Interviewer: The target is a DUF386 domain-containing protein from Vibrio, possibly a single domain of it: MILGNLNDINLKNDIPEQIWNALKFVRDNDLNKLDDGRYNIDGDNLFINVMTVDSVSKDSKSCELHRNYADIQILIEGEELMEYATSREEFLPVTEYDATNDFQSINPTGGVSTLILKPNMFAVFYPNEPHKPTCFINEIKTIRKAVLKVHTNFLQKLI

The starting minibinder is: SSFEAAIEMTKKYYEDLGYDVTVRRYVRNGREYATLTAVPRDGSDDIKINEIENLTAAERRRR

Designer: All structures and binding effects here are inferred by computation rather than observed.

Interviewer: What is the expected outcome of p.Ser2Thr with p.Arg60Tyr in the binder?

Designer: Probably much weaker binding. In the starting design, Ser2 in the first helix hydrogen-bonds to target Asp35 and Tyr39, while Arg60 in the second lies against target Gly37 and hydrogen-bonds to that same tyrosine. The variant has no reliable pose, so neither mutation can be singled out.

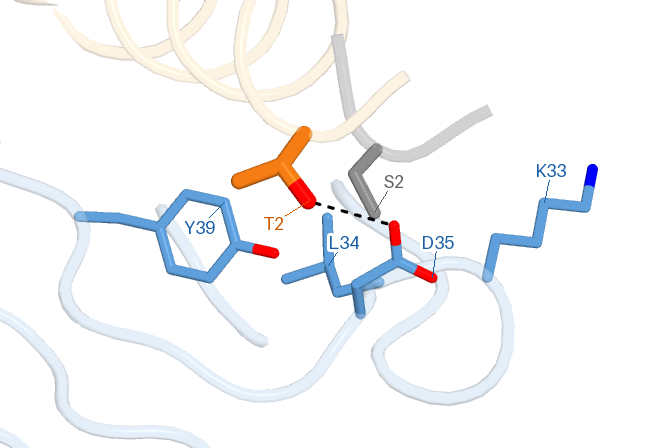
Close-up of p.Ser2Thr with target Leu34, Asp35 and Tyr39, showing the old side chain in gray, the new in orange and target residues in blue. Throughout, dashed lines are the polar contacts of just the one model drawn; the text follows the consensus of the predictions, so the two can differ.

Interviewer: Is binding predicted to be better with p.Glu59Arg and p.Arg61Ser?

Designer: No, far worse. Position 59 has no stable contact either way. Ser61 gives up the arginine's packing on target Asp36, and the binder's Ser2 and Ala57 lose some contacts with target Asp35. The hold on that acidic loop may be loosening, despite new hydrogen bonds elsewhere.

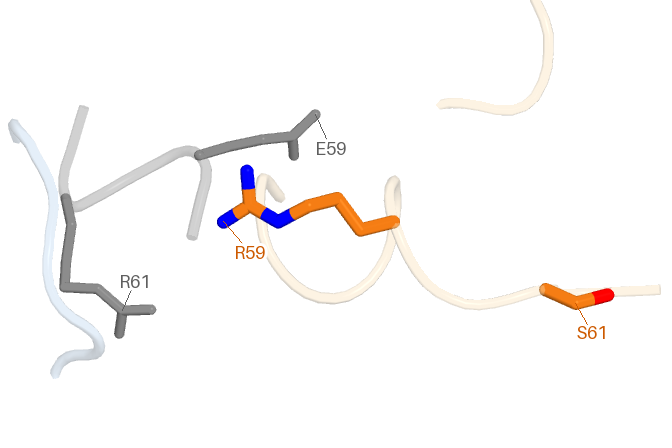
Close-up of p.Arg61Ser and p.Glu59Arg, with the old binder laid onto the new pose and no target residue near enough to draw.

Interviewer: Would p.Lys12Arg be preferred over the starting design?

Designer: Yes, it is predicted to bind better. Lys12, in the first helix, rests on target Phe25. Arginine keeps that contact and also packs on target Asp28, hydrogen-bonding to its backbone. Its longer reach and hydrogen-bond-rich tip plausibly explain the gain. This becomes the working design.

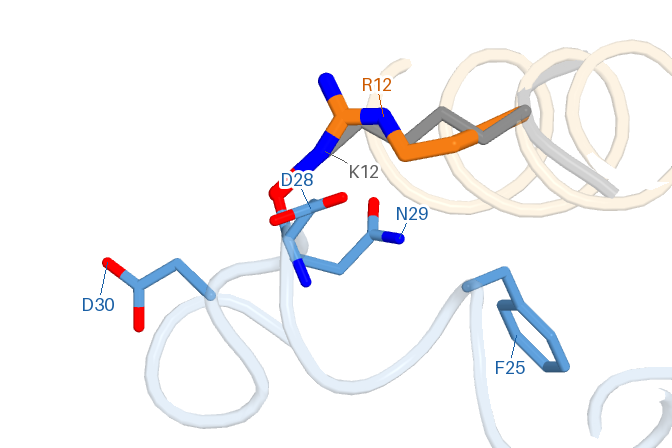
Close-up of p.Lys12Arg with target Phe25, Asp28 and Asn29.

Interviewer: Does p.Asp16Pro hold the target more tightly?

Designer: Seemingly not; its modelled grip loosens greatly. Asp16 packs on target Lys24, though it sits near the like-charged target Asp28. Proline makes no lasting contact, and binder Tyr13 lets go of target Asp42. Lacking a backbone amide hydrogen, proline may disturb the first helix.

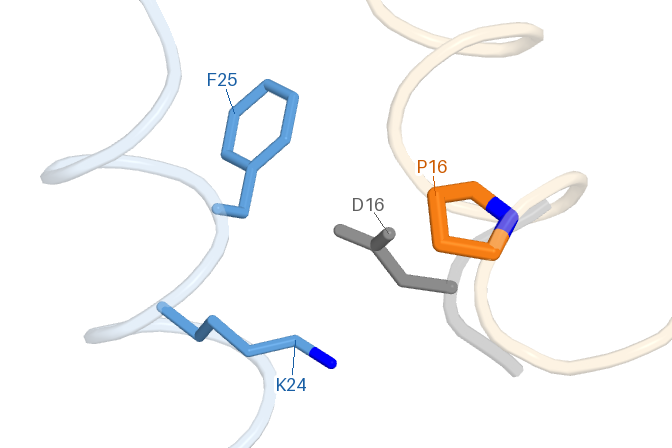
Close-up of p.Asp16Pro with target Lys24 and Phe25.

Interviewer: What is expected from p.Ala6Phe with p.Arg60Tyr?

Designer: Probably unchanged binding. Ala6, in the first helix, touches only target Tyr39, whereas phenylalanine also reaches target Phe25, Leu34, Asn40 and Ile41. Tyr60 stays on target Tyr39 but loses the arginine's contacts with target Gly37 and Arg38. A gain and a loss may be cancelling, and the working design stands.

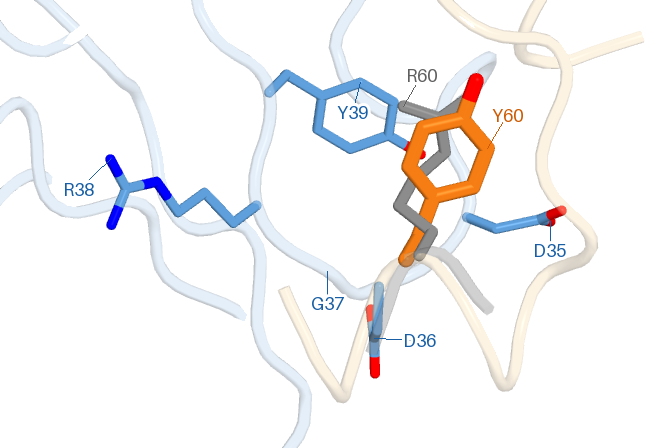
Close-up of p.Arg60Tyr with target Gly37, Arg38 and Tyr39.

Interviewer: Do p.Ser2Pro and p.Arg60Met improve predicted binding?

Designer: No, it is far worse, and the binder cannot be placed with confidence. Neither new side chain can donate hydrogen bonds as serine and arginine can, which may matter around target Asp35 to Tyr39.

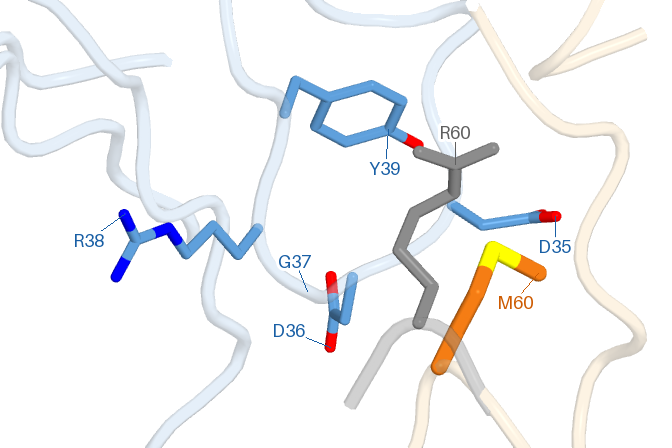
Close-up of p.Arg60Met with target Gly37, Arg38 and Tyr39, the variant laid onto the earlier design's pose.

Interviewer: Would p.Arg60Tyr alone be preferred?

Designer: No, the working design is predicted to bind far better. Arg60 runs along target Gly37, Arg38 and Tyr39, hydrogen-bonding to the Arg38 backbone. The stiffer tyrosine touches only Gly37, and binder Ser2 loses its bond to target Tyr39. This suggests that Phe6 compensates for Tyr60 when the two come together.

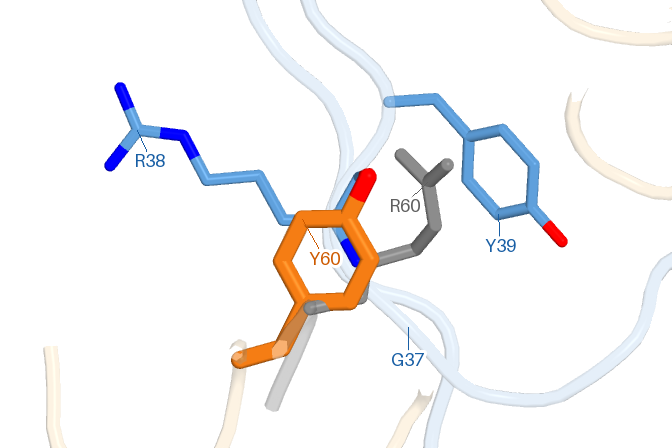
Close-up of p.Arg60Tyr with target Gly37, Arg38 and Tyr39, the old binder laid onto the new pose.

Interviewer: Do p.Glu8Lys and p.Tyr13Ile tighten the hold?

Designer: Seemingly not; predicted binding falls sharply, with no dependable pose. Glu8 only grazes target Asn29, but Tyr13, in the same helix, covers target Phe25, Ile41 and Leu46 and hydrogen-bonds to target Asp42. Losing that ring is the likelier cause, though this step cannot separate them.

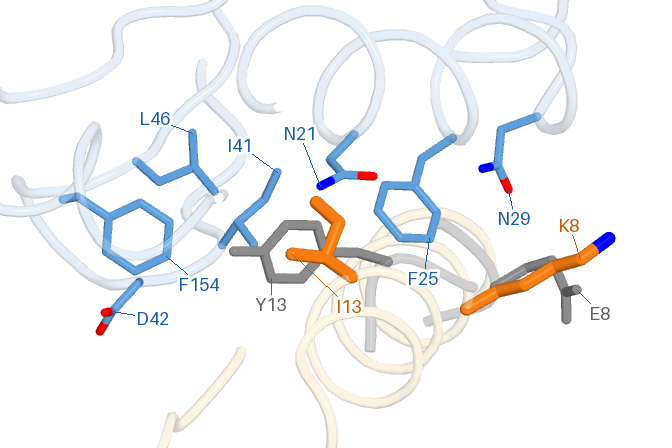
Close-up of p.Tyr13Ile and p.Glu8Lys with target Phe25, Asn29, Ile41, Asp42 and Leu46.

Interviewer: What should we expect from p.Glu8Met with p.Asp16Lys?

Designer: Probably greatly diminished binding. Met8 still just brushes target Asn29. Lys16 turns the repulsion with target Asp28 into a salt bridge and adds packing on target Phe25. However, binder Ser2 and Ala57 lose contacts with target Asp35, so a local gain may come at the expense of the overall fit.

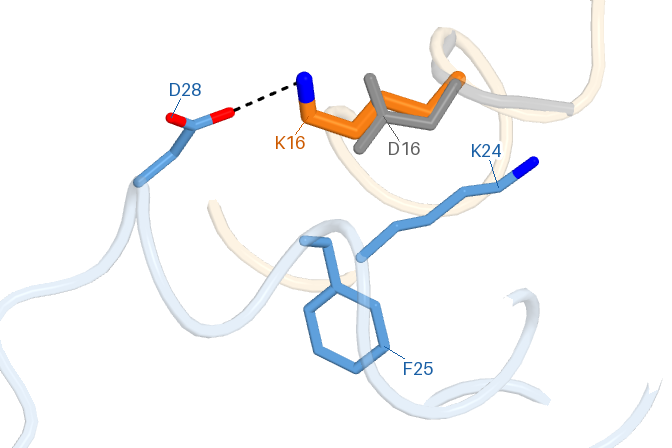
Close-up of p.Asp16Lys with target Lys24, Phe25 and Asp28.

Interviewer: Is the binder predicted to do better with p.Ser2Glu and p.Arg61Gln?

Designer: No, much worse, and no trustworthy pose emerges. Arg61 only skims target Asp36 and Gly37 in the working design. Glu2 would put a negative charge where serine bonds to target Asp35, so repulsion is a plausible cause.

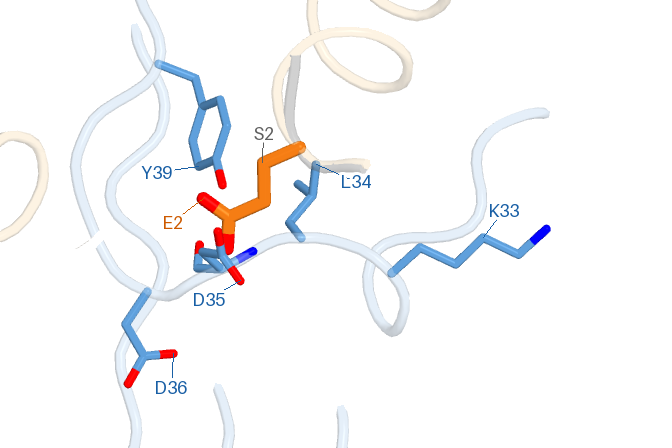
Close-up of p.Ser2Glu with target Asp35, Asp36 and Tyr39, the variant laid onto the earlier design's pose.

Interviewer: Would p.Ala6Phe with p.Tyr14Phe be preferred?

Designer: Yes, binding is predicted to improve. Phe6 spreads over target Phe25, Tyr39, Asn40 and Ile41, a largely hydrophobic patch that alanine is too small to cover. Phe14, also in the first helix, trades the tyrosine's hydrogen bond to target Asp42 for packing on it and on target Ile41. Binder Lys48 gains a salt bridge to that aspartate, while Ser2 and Met9 shed some contacts. Both mutations join the working design and share the credit.

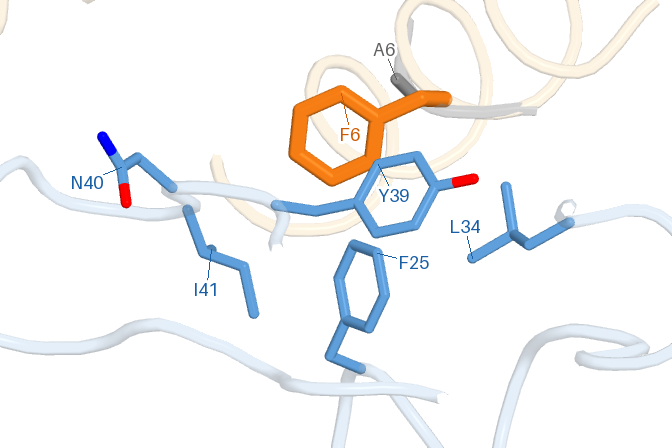
Close-up of p.Ala6Phe with target Phe25, Tyr39, Asn40 and Ile41.

Interviewer: Do p.Arg60Tyr and p.Arg61Gly give a firmer grip?

Designer: Seemingly not; the computed grip loosens. Tyr60 lies against target Asp36, Gly37 and Tyr39 but lacks the arginine's hydrogen bond to Tyr39. Gly61 hardly reaches target Asp36, and glycine tends to destabilize helices. Either could contribute.

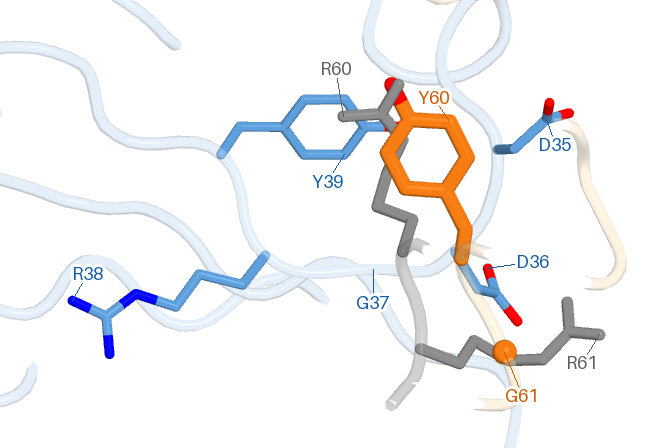
Close-up of p.Arg60Tyr and p.Arg61Gly with target Asp36, Gly37 and Tyr39.

Interviewer: What is the expected outcome of p.Phe14Ile?

Designer: Probably diminished binding. The ring packs on target Ile41 and Asp42, whereas isoleucine keeps no consistent contact. Being hydrophobic seems insufficient here without the reach of a ring.

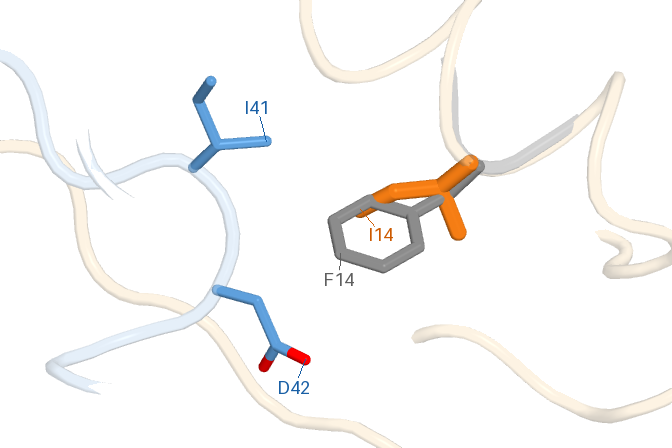
Close-up of p.Phe14Ile with target Ile41 and Asp42.

Interviewer: Is predicted binding better with p.Tyr13Phe and p.Asn50Gln?

Designer: Yes, better. Phe13 keeps the tyrosine's packing on target Lys24, Phe25, Ile41 and Leu46, where the hydroxyl no longer has a hydrogen-bond partner on the target. In the third strand, Asn50 bonds to the backbone of target Asn40 and Ile41. The longer Gln50 bonds to that of Ile41 and Gly43, and packs on target Asp42. Either change may help, and both are carried forward.

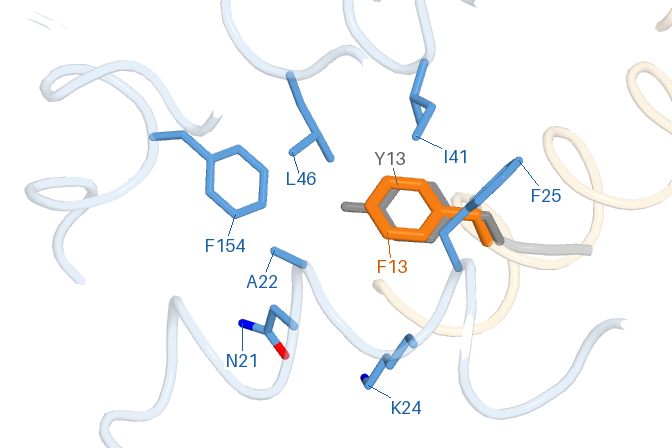
Close-up of p.Tyr13Phe with target Lys24, Phe25, Ile41 and Leu46.

Interviewer: Would p.Ser2His be preferred?

Designer: No, the working design is expected to bind better. Histidine still packs on and hydrogen-bonds to target Asp35, but loses serine's bonds to the Asp35 backbone and to target Tyr39. Its ring may be too bulky to engage both residues.

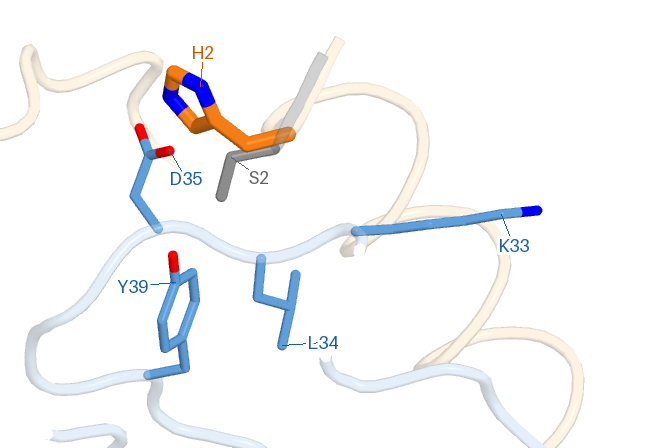
Close-up of p.Ser2His with target Asp35 and Tyr39.

Interviewer: Does p.Arg61Lys hold on more tightly?

Designer: Seemingly not; the predicted grip stays similar. Both long, positive side chains rest against target Asp36, so Arg61 stays.

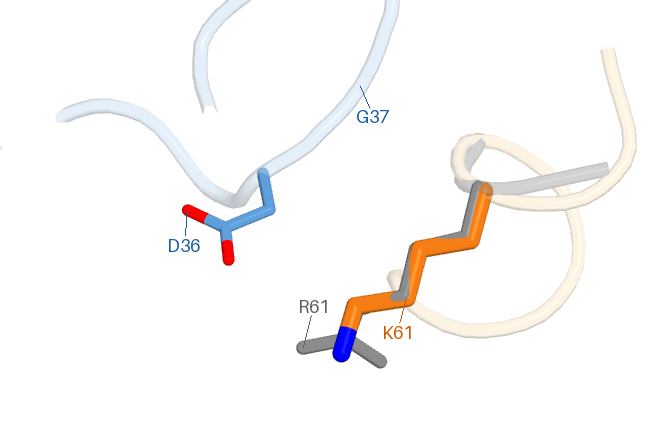
Close-up of p.Arg61Lys with target Asp36 and Gly37.

Interviewer: What is expected from p.Ser2Val with p.Arg61Ala?

Designer: Probably unchanged binding, so neither is kept. Val2 exchanges serine's hydrogen bonds for packing on target Leu34 and Tyr39, and Ala61 scarcely meets target Asp36. In this design, a compact hydrophobic contact can apparently stand in for those bonds.

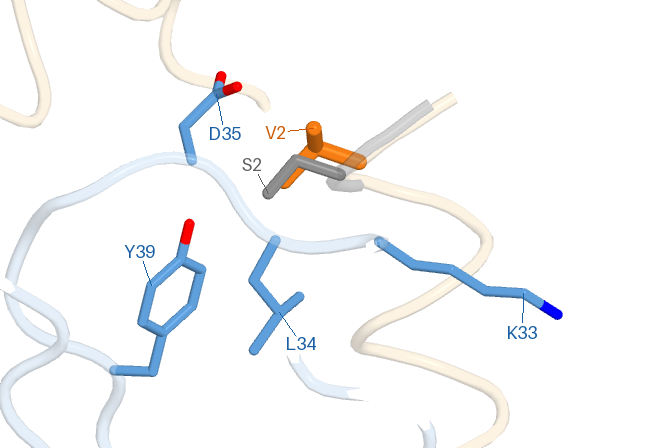
Close-up of p.Ser2Val with target Leu34, Asp35 and Tyr39.

Interviewer: Does p.Leu17Phe give better predicted binding?

Designer: No, about the same. Leu17, in the first helix, touches target Asn21. Phenylalanine adds target Lys24 and Leu158, and binder Asp16 forms a salt bridge with that lysine. The contacts do not explain why no gain follows. Leucine stays.

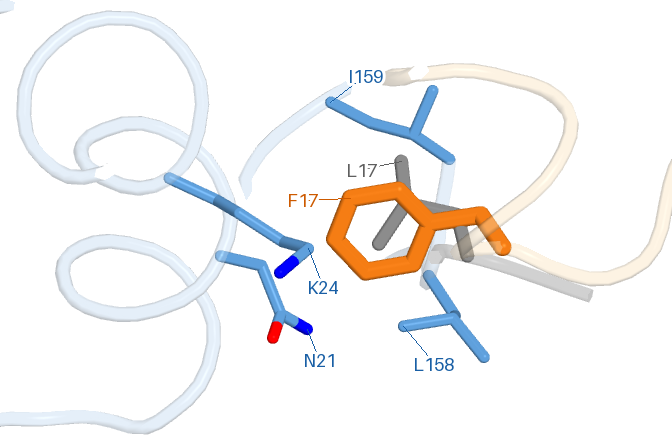
Close-up of p.Leu17Phe with target Asn21, Lys24 and Leu158.

Interviewer: Would p.Arg61Gln alone be preferred?

Designer: No; neither version is predicted to bind better. Glutamine packs on target Asp36 as arginine does, so the charge seems dispensable. That points toward Glu2 as the trouble in their earlier pairing, although the surrounding design differs.

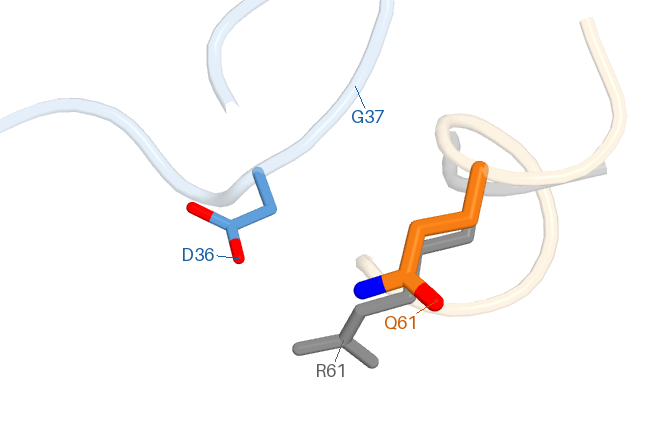
Close-up of p.Arg61Gln with target Asp36 and Gly37.

Interviewer: Which design is best overall?

Designer: The one carrying p.Ala6Phe, p.Lys12Arg, p.Tyr13Phe, p.Tyr14Phe and p.Asn50Gln. It is predicted to bind far better than the start, with a confidently modelled interface.

Its sequence is: SSFEAFIEMTKRFFEDLGYDVTVRRYVRNGREYATLTAVPRDGSDDIKIQEIENLTAAERRRR

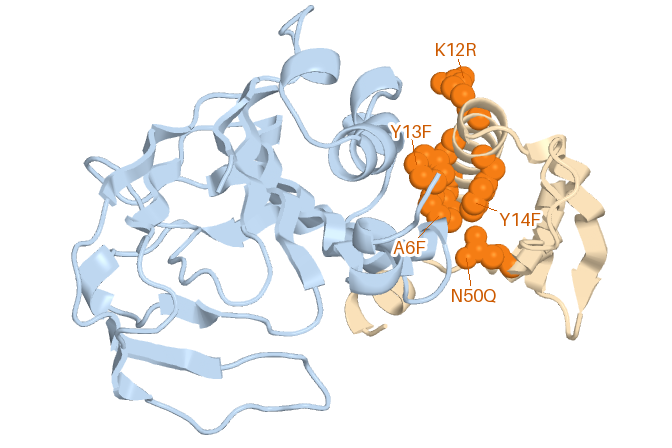
The whole final complex, with the target in pale blue, the binder in pale orange and side chains that differ from the start as orange spheres.

Interviewer: What does this target want from a binder?

Designer: The predictions favor phenylalanines at binder positions 6, 13 and 14, which together with Met9 cover the surface around target Phe25, Tyr39, Ile41 and Leu46. Around that core they favor polar side chains with reach: Arg12 toward target Asp28, Gln50 along the backbone of target Ile41 and Gly43, and Arg60 beside target Tyr39. Binder Lys48 pairs with target Asp42. Position 2 suits serine or, apparently, valine, while position 61 accepts several side chains and a ring at 17 adds no predicted benefit.

They argue against proline at 16, histidine at 2, isoleucine at 14 and tyrosine at 60. From paired mutations only, they also caution against threonine, proline or glutamate at 2, isoleucine at 13, and assuming that a salt bridge from position 16 will improve the whole interface.